A glutamate on a surface loop sits at the heart of the site examined here, on a DUF2007 domain-containing protein from Actinomycetota. The binder is an antibody Fv. Every structure and outcome below is a computed prediction, and none comes from an experiment.

Target: MEDEPVRVAVVPGEPEAEALCGLLRSDGIECGHRPTAEADSAFEGFGGEGGAHEILVHPRDADRAREILADVQP

Starting design: VH: EVKLVESGEGLVKPGGSLKLSCAASGFTFSDYLMSWVRQTPEKRLDWVAYILSFGDLKYYADTVKGRFTISRDNARNTLYLQMSSLKSEDTAMYYCTRAGKGSSAGILDVWGTGTTVTVSS VL: DIVMTQSQKFMSTSVGDRVSVTCKASQNVGDLLAWYQQKSGQSPKVVIYSASNRASGVPDRFTGSGSGTDFTLTISNVQSEDLAEYFCHQFFNLPQTFGGGTKLEIK

Computed backbone of the complex, before any changes:
């Protein structure tokens, strides 16, 4: 598919992923998430067993999604 | 005219399998998140599964996870639900639905006519 | 799971009256709530989206209000064609969930 999903965040677990997806859905952004073994240093060790989730959006929504997520992180 | 038509109705025994199809027309199918929602004989609406418009990303209600598989064929404008290990609790009218985009994102803005699945001994 | 509760299963009213159907979410869903109308023998049809916006073709007598956890569908000047069952629906978090429905009966 030409529309490869774009990662816009990595979070410690599924509850955190659903919270961020709810925020993105509130702004009309289609949102998915899935488990990932890859973690940036900020999330290393969360969940202990690689419970981290990546947040995925359509490429056309990536800039808007990042803007929204930056607004909720100081 | 935007239209969704389900097919594949059946009467099956517990443990059986059935595949539902949903033919879509009148819109660009590949642009939309598509869902299956079922209505029980008691008239309760249960979300079953959806598949995003991108990335082949699929999500299921816990009650069907591991037993049902949602899929889409964008070339044929068709949504599928493969059901296996059927239980009496799966008896329902199954609706194919389209999720809105833009200001109406996430709502189920188009519903099909429904197809009946009956699971009975 | 977010539980959507419609405490009134049945409501009886008369043509010309005003009726309110309530829906309570077990946790905050923002405005990611829709209302569906289902007439006997038909598929559900969206009437309100984003808590308060009327879907295309829905009469002005249908009004959605509320946010967060407490939502109301109000039908003013009720007409005989409004005989239906009404369901609320949240899509903030998975699993998506629906209220149990409120059946509106017209005298």
């Amino acid at each position: 598919m030409e529309d490869e999903p774009v990662r816009v965040a990595v979070v410690p677990g599924e509850p955190e992923a659903e919270a961020l997806c709810g925020l993105l859905r509130s702004d009309g952004i289609e949102c998915g998430h899935r488990p990932t073994a890859e973690a940036d240093s900020a999330f290393e060790g969360f969940g202990g067993e690689g419970g981290a989730h990546e947040i995925l959006v359509h490429p056309r929504d990536a800039d808007r999604a990042r803007e929204i997520l930056a607004d909720v992180q100081p | 005219e935007v239209k969704l038509v389900e097919s594949g109705e059946g009467l099956v025994k517990p443990g059986g399998s059935l595949k539902l199809s949903c033919a879509a027309s009148g819109f660009t199918f590949s642009d939309y998140l598509m869902s299956w929602v079922r209505q029980t004989p008691e008239k309760r609406l249960d979300w079953v599964a959806y598949i995003l418009s991108f990335g082949d990303l699929k999500y299921y209600a816990d009650t069907v996870k591991g037993r049902f598989t949602i899929s889409r064929d964008n070339a044929r404008n068709t949504l599928y639900l493969q059901m296996s290990s059927l239980k009496s609790e799966d008896t329902a009218m199954y609706y194919c639905t389209r999720a809105g985009k833009g200001s109406s994102a996430g709502i189920l803005d188009v519903w099909g006519t429904g197809t009946t699945v009956t699971v009975s001994s | 799971d977010i539980v959507m509760t419609q405490s009134q299963k049945f409501m009886s009213t008369s043509v010309g009256d005003r009726v309110s159907v309530t829906c309570k979410a077990s946790q905050n869903v923002g405005d990611l709530l829709a209302w569906y109308q289902q007439k006997s023998g038909q598929s559900p049809k969206v009437v309100i989206y984003s808590a308060s916006n009327r879907a295309s073709g829905v009469p002005d007598r249908f009004t959605g209000s509320g946010s967060g956890t407490d939502f109301t569908l109000t039908i003013s000047n009720v007409q005989s064609e409004d005989l239906a069952e009404y369901f609320c629906h949240q899509f903030f978090n998975l699993p998506q969930t629906f209220g149990g429905g409120t059946k509106l009966e017209i005298k």

Binder residues carry H: or L: for the heavy or light chain and are numbered sequentially, without an antibody numbering scheme. Unprefixed residues belong to the target. At the outset, the heavy chain covers that glutamate, Glu30, and the neighbouring strands, while the light chain lies along the helix bearing Glu18, Gly22, Arg25 and Ser26. Each round mutates the parent, the best design so far, and is compared with it.

What does H:Tyr32→His/L:Phe91→Val/L:Phe92→Met do to the starting design? H:Tyr32 has no lasting target contact, L:Phe91 grazes Arg25, and L:Phe92 rests on Gly22 while hydrogen bonding to Arg25 through its backbone. The variant is predicted to bind more tightly, and all three mutations carry forward. The new residues repeat the old contact pattern, which leaves the gain unexplained. Flexible methionine may fit the helix surface at Gly22 more easily than a rigid ring, but its effect is not isolated.

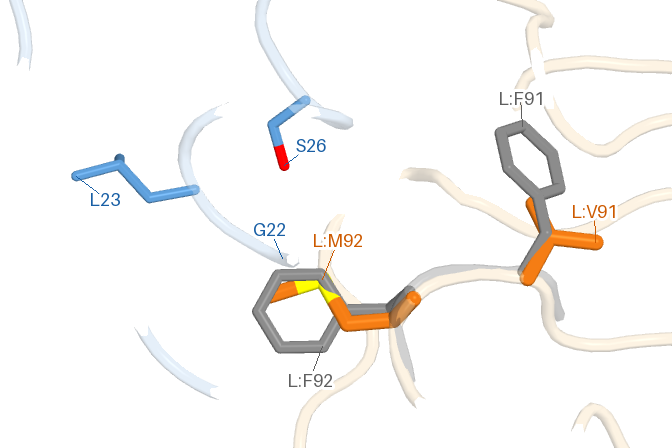
L:Phe92→Met and L:Phe91→Val near Gly22, Leu23 and Ser26, with old side chains gray, new ones orange and target residues blue. Dashes in these pictures mark polar contacts in a single prediction; the description keeps to bonds found in a majority of the models.

How does H:Gly55→Ser/H:Tyr59→Trp/H:Ser103→Thr fare? In CDR-H2, H:Gly55 brushes Asp3 and Pro5, and H:Tyr59 lies against Gly32 and hydrogen bonds to the His33 backbone. H:Ser103 makes no regular contact. This design is expected to be a much weaker binder, with no reliable placement on the target. Tryptophan lacks tyrosine's hydroxyl and may be unable to reach the His33 backbone in the same way, though serine could also strain a loop shaped around glycine.

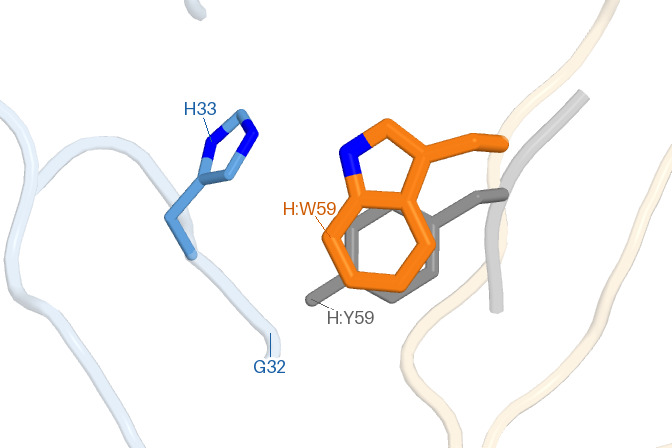
H:Tyr59→Trp beside Gly32 and His33.

Now take H:Ser53→His/H:Tyr59→Ser/L:Asn93→Trp, which replaces H:Tyr59 along with the serine whose backbone and side chain both hydrogen bond to Glu30, and an asparagine bonded to the Glu18 backbone. What follows? Predicted binding is far worse, and the complex has no trustworthy model. Histidine is probably too bulky to copy serine's close approach to Glu30, while serine is too short to stand in for tyrosine. Tryptophan may also crowd the helix.

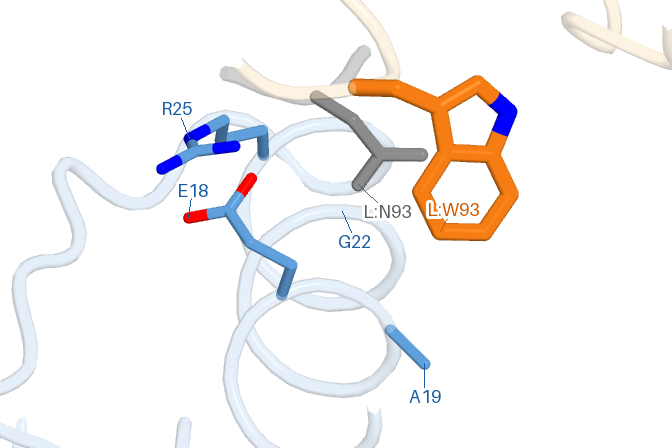
L:Asn93→Trp overlaid on the parent's pose, with Glu18, Ala19, Gly22 and Arg25.

H:Leu52 leans on Glu30, H:Phe54 nestles among Pro5, Glu30, Leu56, Val57 and His58, and L:Met92 covers Gly22. What is the effect of H:Leu52→Asp/H:Phe54→Ile/L:Met92→Phe? The variant is predicted to bind much more weakly, and its position is uncertain. The starting design docks with L:Phe92, so the heavy chain is the likelier cause. Aspartate would bring negative charge up to Glu30, and isoleucine lacks the broad face of an aromatic ring.

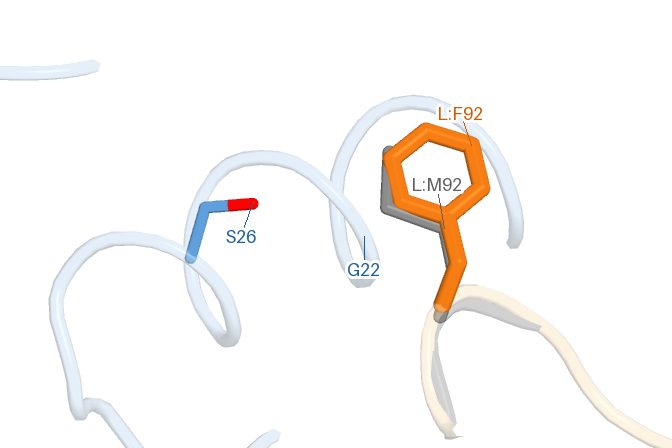
L:Met92→Phe superimposed on the parent's pose, near Gly22 and Ser26.

What about H:Leu33→Tyr/H:Leu52→Thr/L:Leu32→Pro? Both heavy-chain leucines press against Glu30, and the light-chain leucine against Arg25 and Ser26. A far weaker binder is expected, and no convincing complex emerges. Leucine suits the hydrocarbon stems of glutamate and arginine. Tyrosine may overfill that space and threonine underfill it, while proline could distort CDR-L1.

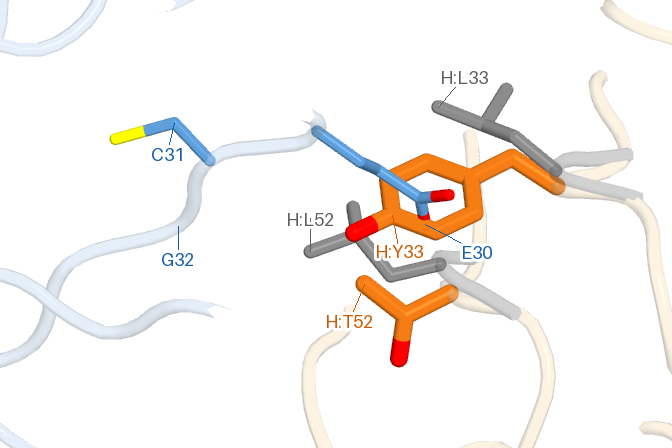
H:Leu33→Tyr and H:Leu52→Thr set on the parent's pose, with Glu30, Cys31 and Gly32.

The mutations H:Leu33→Lys/H:Tyr50→Asp/H:Leu57→Gln replace a leucine on Glu30, a tyrosine that hydrogen bonds to Arg25 in this parent, and a leucine touching Leu56. How does the more polar surface perform? It is predicted to bind far worse, without a dependable pose. Lysine near Glu30 and aspartate near Arg25 look complementary, but burying charges costs hydration, and that is repaid only if they meet at the right geometry. Lost nonpolar packing probably adds to the cost.

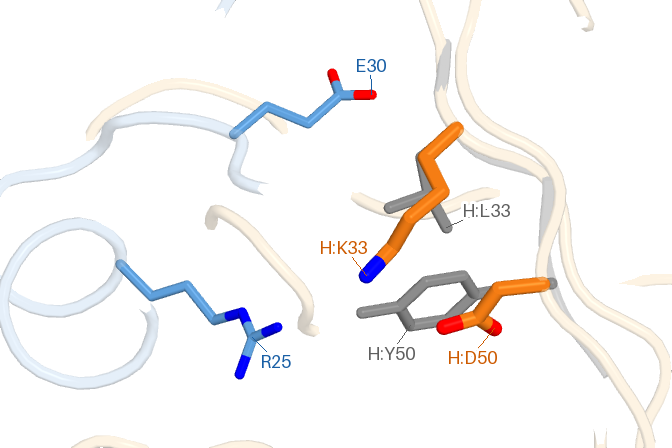
H:Leu33→Lys and H:Tyr50→Asp overlaid on the parent's pose, with Arg25 and Glu30.

Where does H:Tyr50→Phe/H:Phe54→Asn/H:Gly102→Gln lead? H:Tyr50 bonds to Arg25, H:Phe54 occupies the patch between Pro5 and His58, and H:Gly102 just reaches Gly28. Binding is predicted to be much weaker, and the Fv finds no clear position. Removing the tyrosine hydroxyl may matter, but the stronger suspect is small, polar asparagine, which could replace little of the phenylalanine's packing.

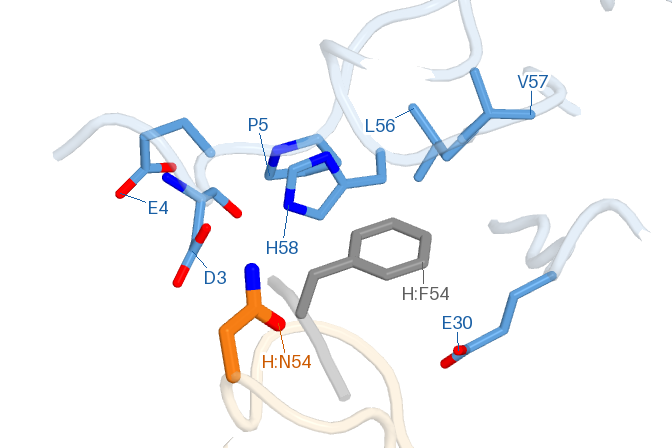
H:Phe54→Asn placed on the parent's pose among Asp3, Glu4, Pro5, Glu30, Leu56, Val57 and His58.

Consider H:Gly55→Tyr/H:Tyr59→Lys/L:Leu32→Met, where the old residues touch, respectively, Asp3 and Pro5 lightly, Gly32 and His33, and Arg25 and Ser26. Which way does it go? The design is expected to be a weaker binder than the parent. H:Tyr55 now meets Pro5 and hydrogen bonds to Arg34, H:Lys59 bonds to His33 and forms a salt bridge with Glu14, and L:Met32 moves onto Gly22 and Leu23. However, the whole pose shifts. H:Tyr50, H:Leu52 and H:Leu57 find new partners, but H:Phe54 and H:Leu57 leave Leu56, and L:Met92 leaves Gly22. The new contacts apparently do not make up for that lost packing.

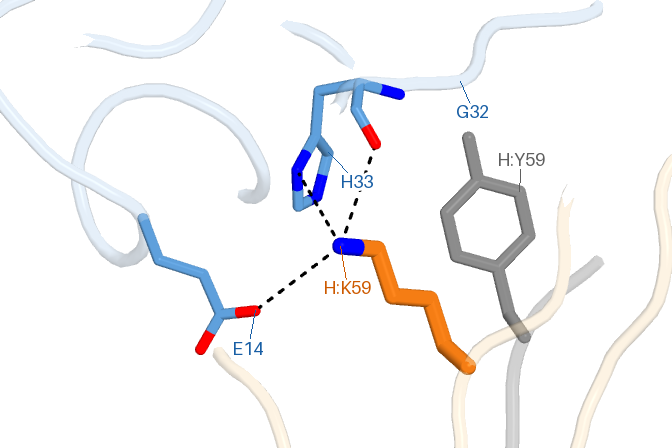
H:Tyr59→Lys with Glu14, Gly32 and His33.

What happens with H:Leu52→Val/H:Phe54→Trp/H:Tyr59→Lys? All lie in CDR-H2, where the old side chains cover Glu30, the patch around Leu56, and Gly32 and His33. The variant is predicted to bind far more weakly and cannot be placed with confidence. Lysine at H:59 still allowed a pose in the previous round, which points toward the other mutations. Valine may fall short of Glu30, and tryptophan may be too large for the phenylalanine's niche.

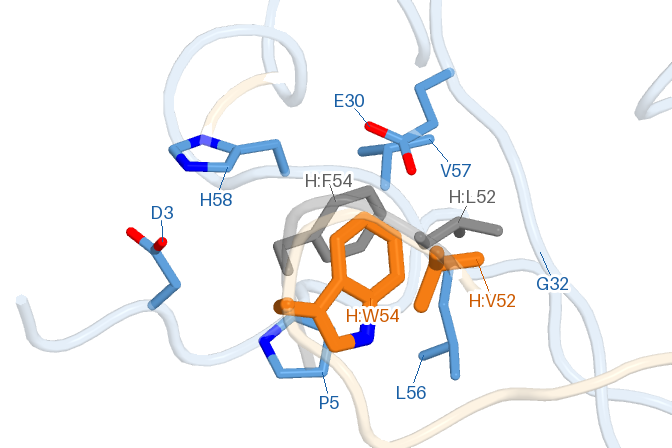
H:Phe54→Trp and H:Leu52→Val with Asp3, Pro5, Glu30, Gly32, Leu56, Val57 and His58.

H:Ser53 bonds to Glu30, H:Tyr59 bonds to the His33 backbone, and L:Leu94 lies against Glu18 and bonds to it through its own backbone. How does H:Ser53→His/H:Tyr59→Arg/L:Leu94→Phe compare? The prediction is for much worse binding, with no settled pose. As in the earlier round that changed both H:Ser53 and H:Tyr59, disturbed hydrogen bonds along CDR-H2 are a plausible cause. The phenylalanine's share is unknown.

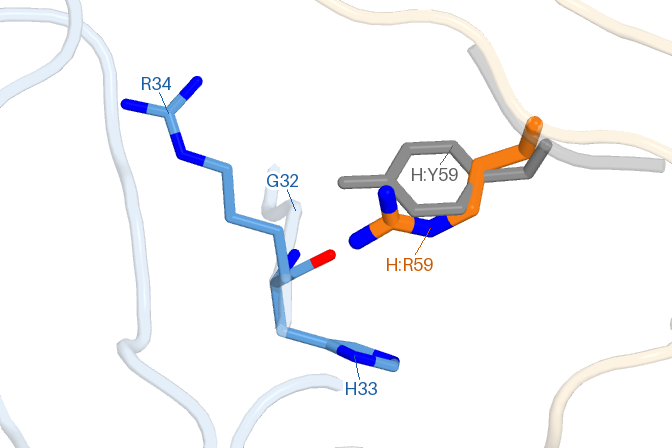
H:Tyr59→Arg superimposed on the parent's pose, beside Gly32, His33 and Arg34.

What comes of H:Tyr50→Leu/H:Gly55→Arg/L:Val91→Tyr? The tyrosine bonds to Arg25, the valine skims that same arginine, and the glycine sits at the edge of Asp3 and Pro5. This is expected to be a much weaker binder, and its docking is unresolved. Although arginine might seem suited to the target's acidic N-terminus, a side chain here may obstruct the loop's close approach. The other mutations also reshape the surface facing Arg25.

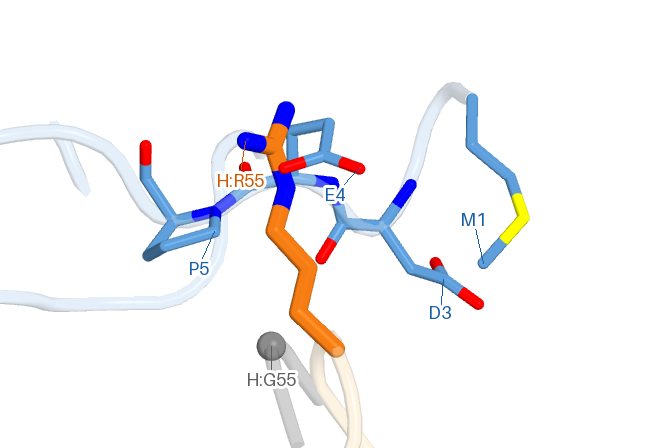
H:Gly55→Arg overlaid on the parent's pose, near Met1, Asp3, Glu4 and Pro5.

Next, H:Tyr59→Leu/L:Val91→Trp/L:Asn93→Trp alters the contacts with Gly32 and His33, the light touch on Arg25, and the bond to the Glu18 backbone. What is the result? The design is predicted to bind far worse, and no credible pose is found. Leucine's side chain cannot hydrogen bond to His33, and two tryptophans may be more than CDR-L3 can fit against the helix.

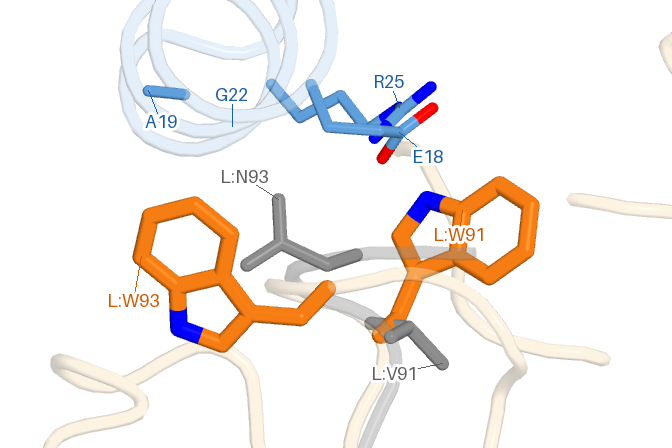
L:Asn93→Trp and L:Val91→Trp with Glu18, Ala19, Gly22 and Arg25.

How does H:Gly102→Arg/H:Ser103→Asp/L:Asn93→Leu turn out? In CDR-H3, the glycine grazes Gly28 and the serine has no persistent contact, while the light-chain asparagine bonds to the Glu18 backbone. The variant is expected to be a stronger binder and becomes the parent, with all three mutations kept. L:Leu93 trades the hydrogen bond for packing against Glu18, perhaps suiting the glutamate's hydrocarbon stem. H:Arg102 still only skims Gly28 and H:Asp103 stays clear, although arginine could help at a distance on this acidic target. No single mutation can be credited. H:Tyr50 loses its bond to Arg25, so that bond appears dispensable.

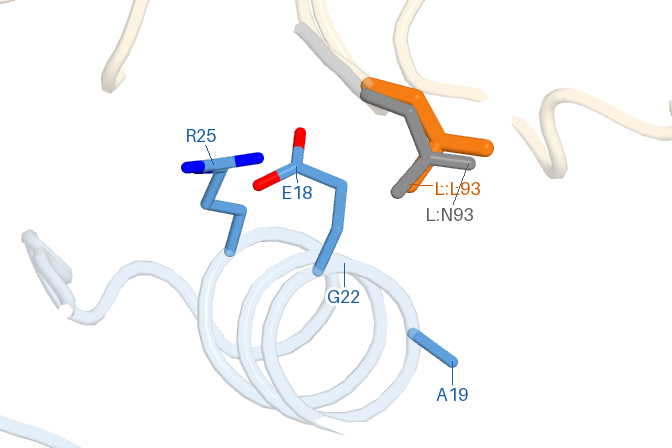
L:Asn93→Leu with Glu18, Ala19, Gly22 and Arg25.

In this parent, H:Phe54 reaches Asp3 as well as its earlier partners, H:Leu57 rests on Leu56, and L:Val91 brushes Arg25. What does H:Phe54→Tyr/H:Leu57→Tyr/L:Val91→Ile do? Much weaker binding is predicted, with no reliable model of the complex. The mutations look conservative, but each adds bulk. A snug site around H:Phe54 may have no room even for a hydroxyl, or the tyrosine at H:57 may collide with the strand.

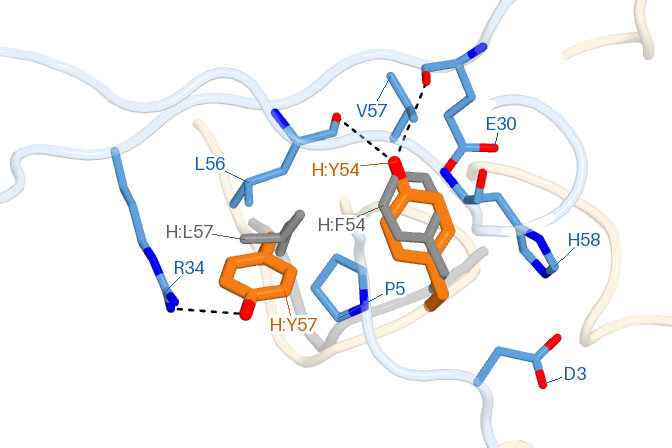
H:Phe54→Tyr and H:Leu57→Tyr with Asp3, Pro5, Glu30, Arg34, Leu56, Val57 and His58.

And H:Ser53→Trp/H:Phe54→Val/L:Leu93→Arg, which replaces the serine bonded to Glu30, the ring beside it and the leucine on Glu18? It is predicted to bind far more weakly, and its placement is in doubt. Tryptophan probably blocks the approach to Glu30 while valine leaves a gap next door. Any attraction between arginine and Glu18 seems insufficient to compensate.

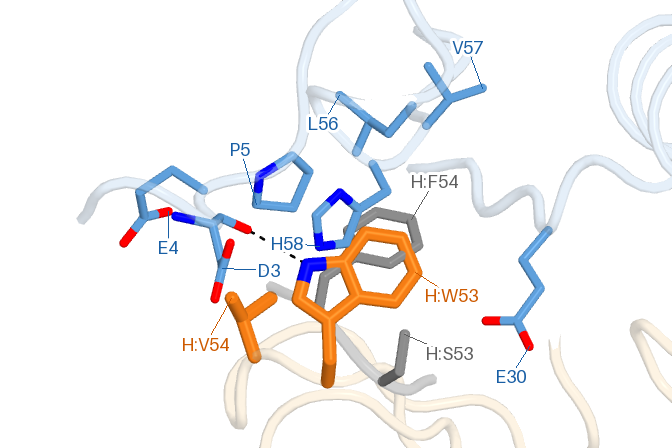
H:Phe54→Val and H:Ser53→Trp with Asp3, Glu4, Pro5, Glu30, Leu56, Val57 and His58.

What should be expected of H:Gly55→Arg/H:Tyr59→Gln/L:Leu93→Glu? H:Gly55 now shares a backbone-to-backbone hydrogen bond with Asp3, H:Tyr59 spans Gly32 and His33, and L:Leu93 lies on Glu18. The design is expected to be a far weaker binder and lacks a well-defined pose. Arginine may disturb the backbone geometry at Asp3, glutamine gives up the ring over Gly32, and glutamate would face the like charge of Glu18.

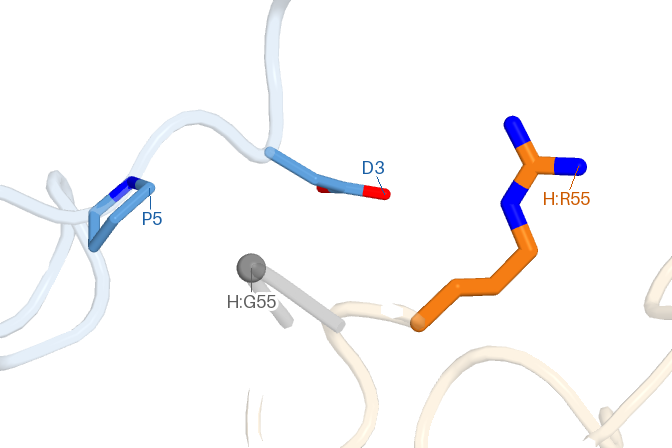
H:Gly55→Arg set on the parent's pose, beside Asp3 and Pro5.

How does H:Tyr59→Glu/H:Arg102→His/L:Leu94→Tyr affect a parent in which these residues meet Gly32 and His33, graze Gly28, and hold Glu18, respectively? The variant is predicted to bind worse. H:Glu59 loses the tyrosine's contacts and sits near Glu14, where repulsion is likely. H:His102 has no lasting contact, and L:Tyr94 keeps the backbone bond to Glu18 but lays its ring on Arg25. H:Leu57 picks up Arg34, while H:Gly55 loses its bond to Asp3 and L:Leu32 comes off Arg25. Charge repulsion and these lost contacts probably both contribute.

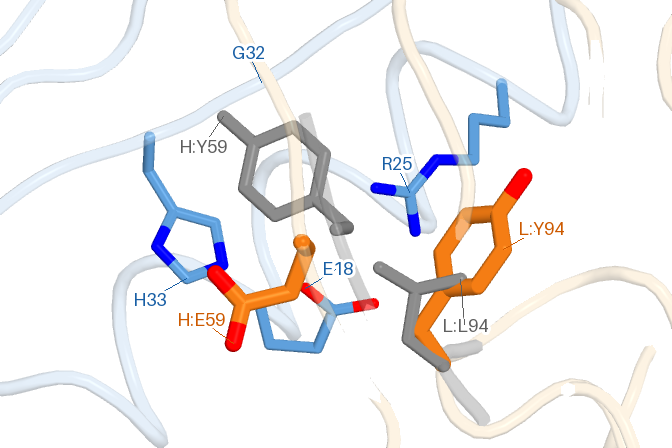
L:Leu94→Tyr and H:Tyr59→Glu with Glu18, Arg25, Gly32 and His33.

The best design overall carries H:Tyr32→His/H:Gly102→Arg/H:Ser103→Asp/L:Phe91→Val/L:Phe92→Met/L:Asn93→Leu. It is predicted to bind better than the starting design, and its interface is modelled with moderate confidence.

Final design: VH: EVKLVESGEGLVKPGGSLKLSCAASGFTFSDHLMSWVRQTPEKRLDWVAYILSFGDLKYYADTVKGRFTISRDNARNTLYLQMSSLKSEDTAMYYCTRAGKRDSAGILDVWGTGTTVTVSS VL: DIVMTQSQKFMSTSVGDRVSVTCKASQNVGDLLAWYQQKSGQSPKVVIYSASNRASGVPDRFTGSGSGTDFTLTISNVQSEDLAEYFCHQVMLLPQTFGGGTKLEIK

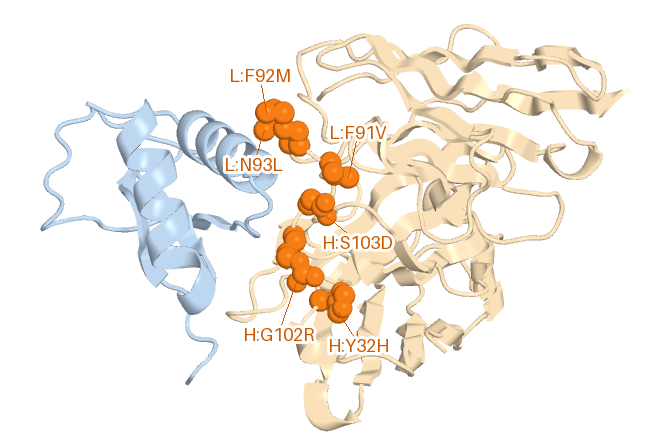
The whole final complex, with the target pale blue, the binder pale orange and side chains that differ from the start as orange spheres.

On this target, the predictions favor enclosing Glu30 between leucines at H:33 and H:52, with a small hydrogen-bonding serine at H:53. They favor phenylalanine at H:54 for the patch around Pro5, Leu56 and His58, glycine at H:55 beside Asp3, leucine at H:57 on Leu56, and tyrosine at H:59 to cover Gly32 and bond to the His33 backbone. Every round that alters any of these is predicted to bind worse, although the mutations always come in groups, so each individual preference is an inference.

Along the helix, the predictions favor medium-sized nonpolar side chains: leucine at L:32 on Arg25 and Ser26, methionine at L:92 on Gly22, and leucines at L:93 and L:94 on Glu18, with the backbones of L:92 and L:94 supplying hydrogen bonds. Both predicted gains come from rounds that combine CDR-L3 mutations with changes at the fringe of the interface, leaving CDR-H2 intact. The predictions argue against bulky rings at L:91 and L:93, acidic side chains facing Glu14, Glu18 or Glu30, and new polar contacts that come at the expense of packing on Leu56 and Gly22.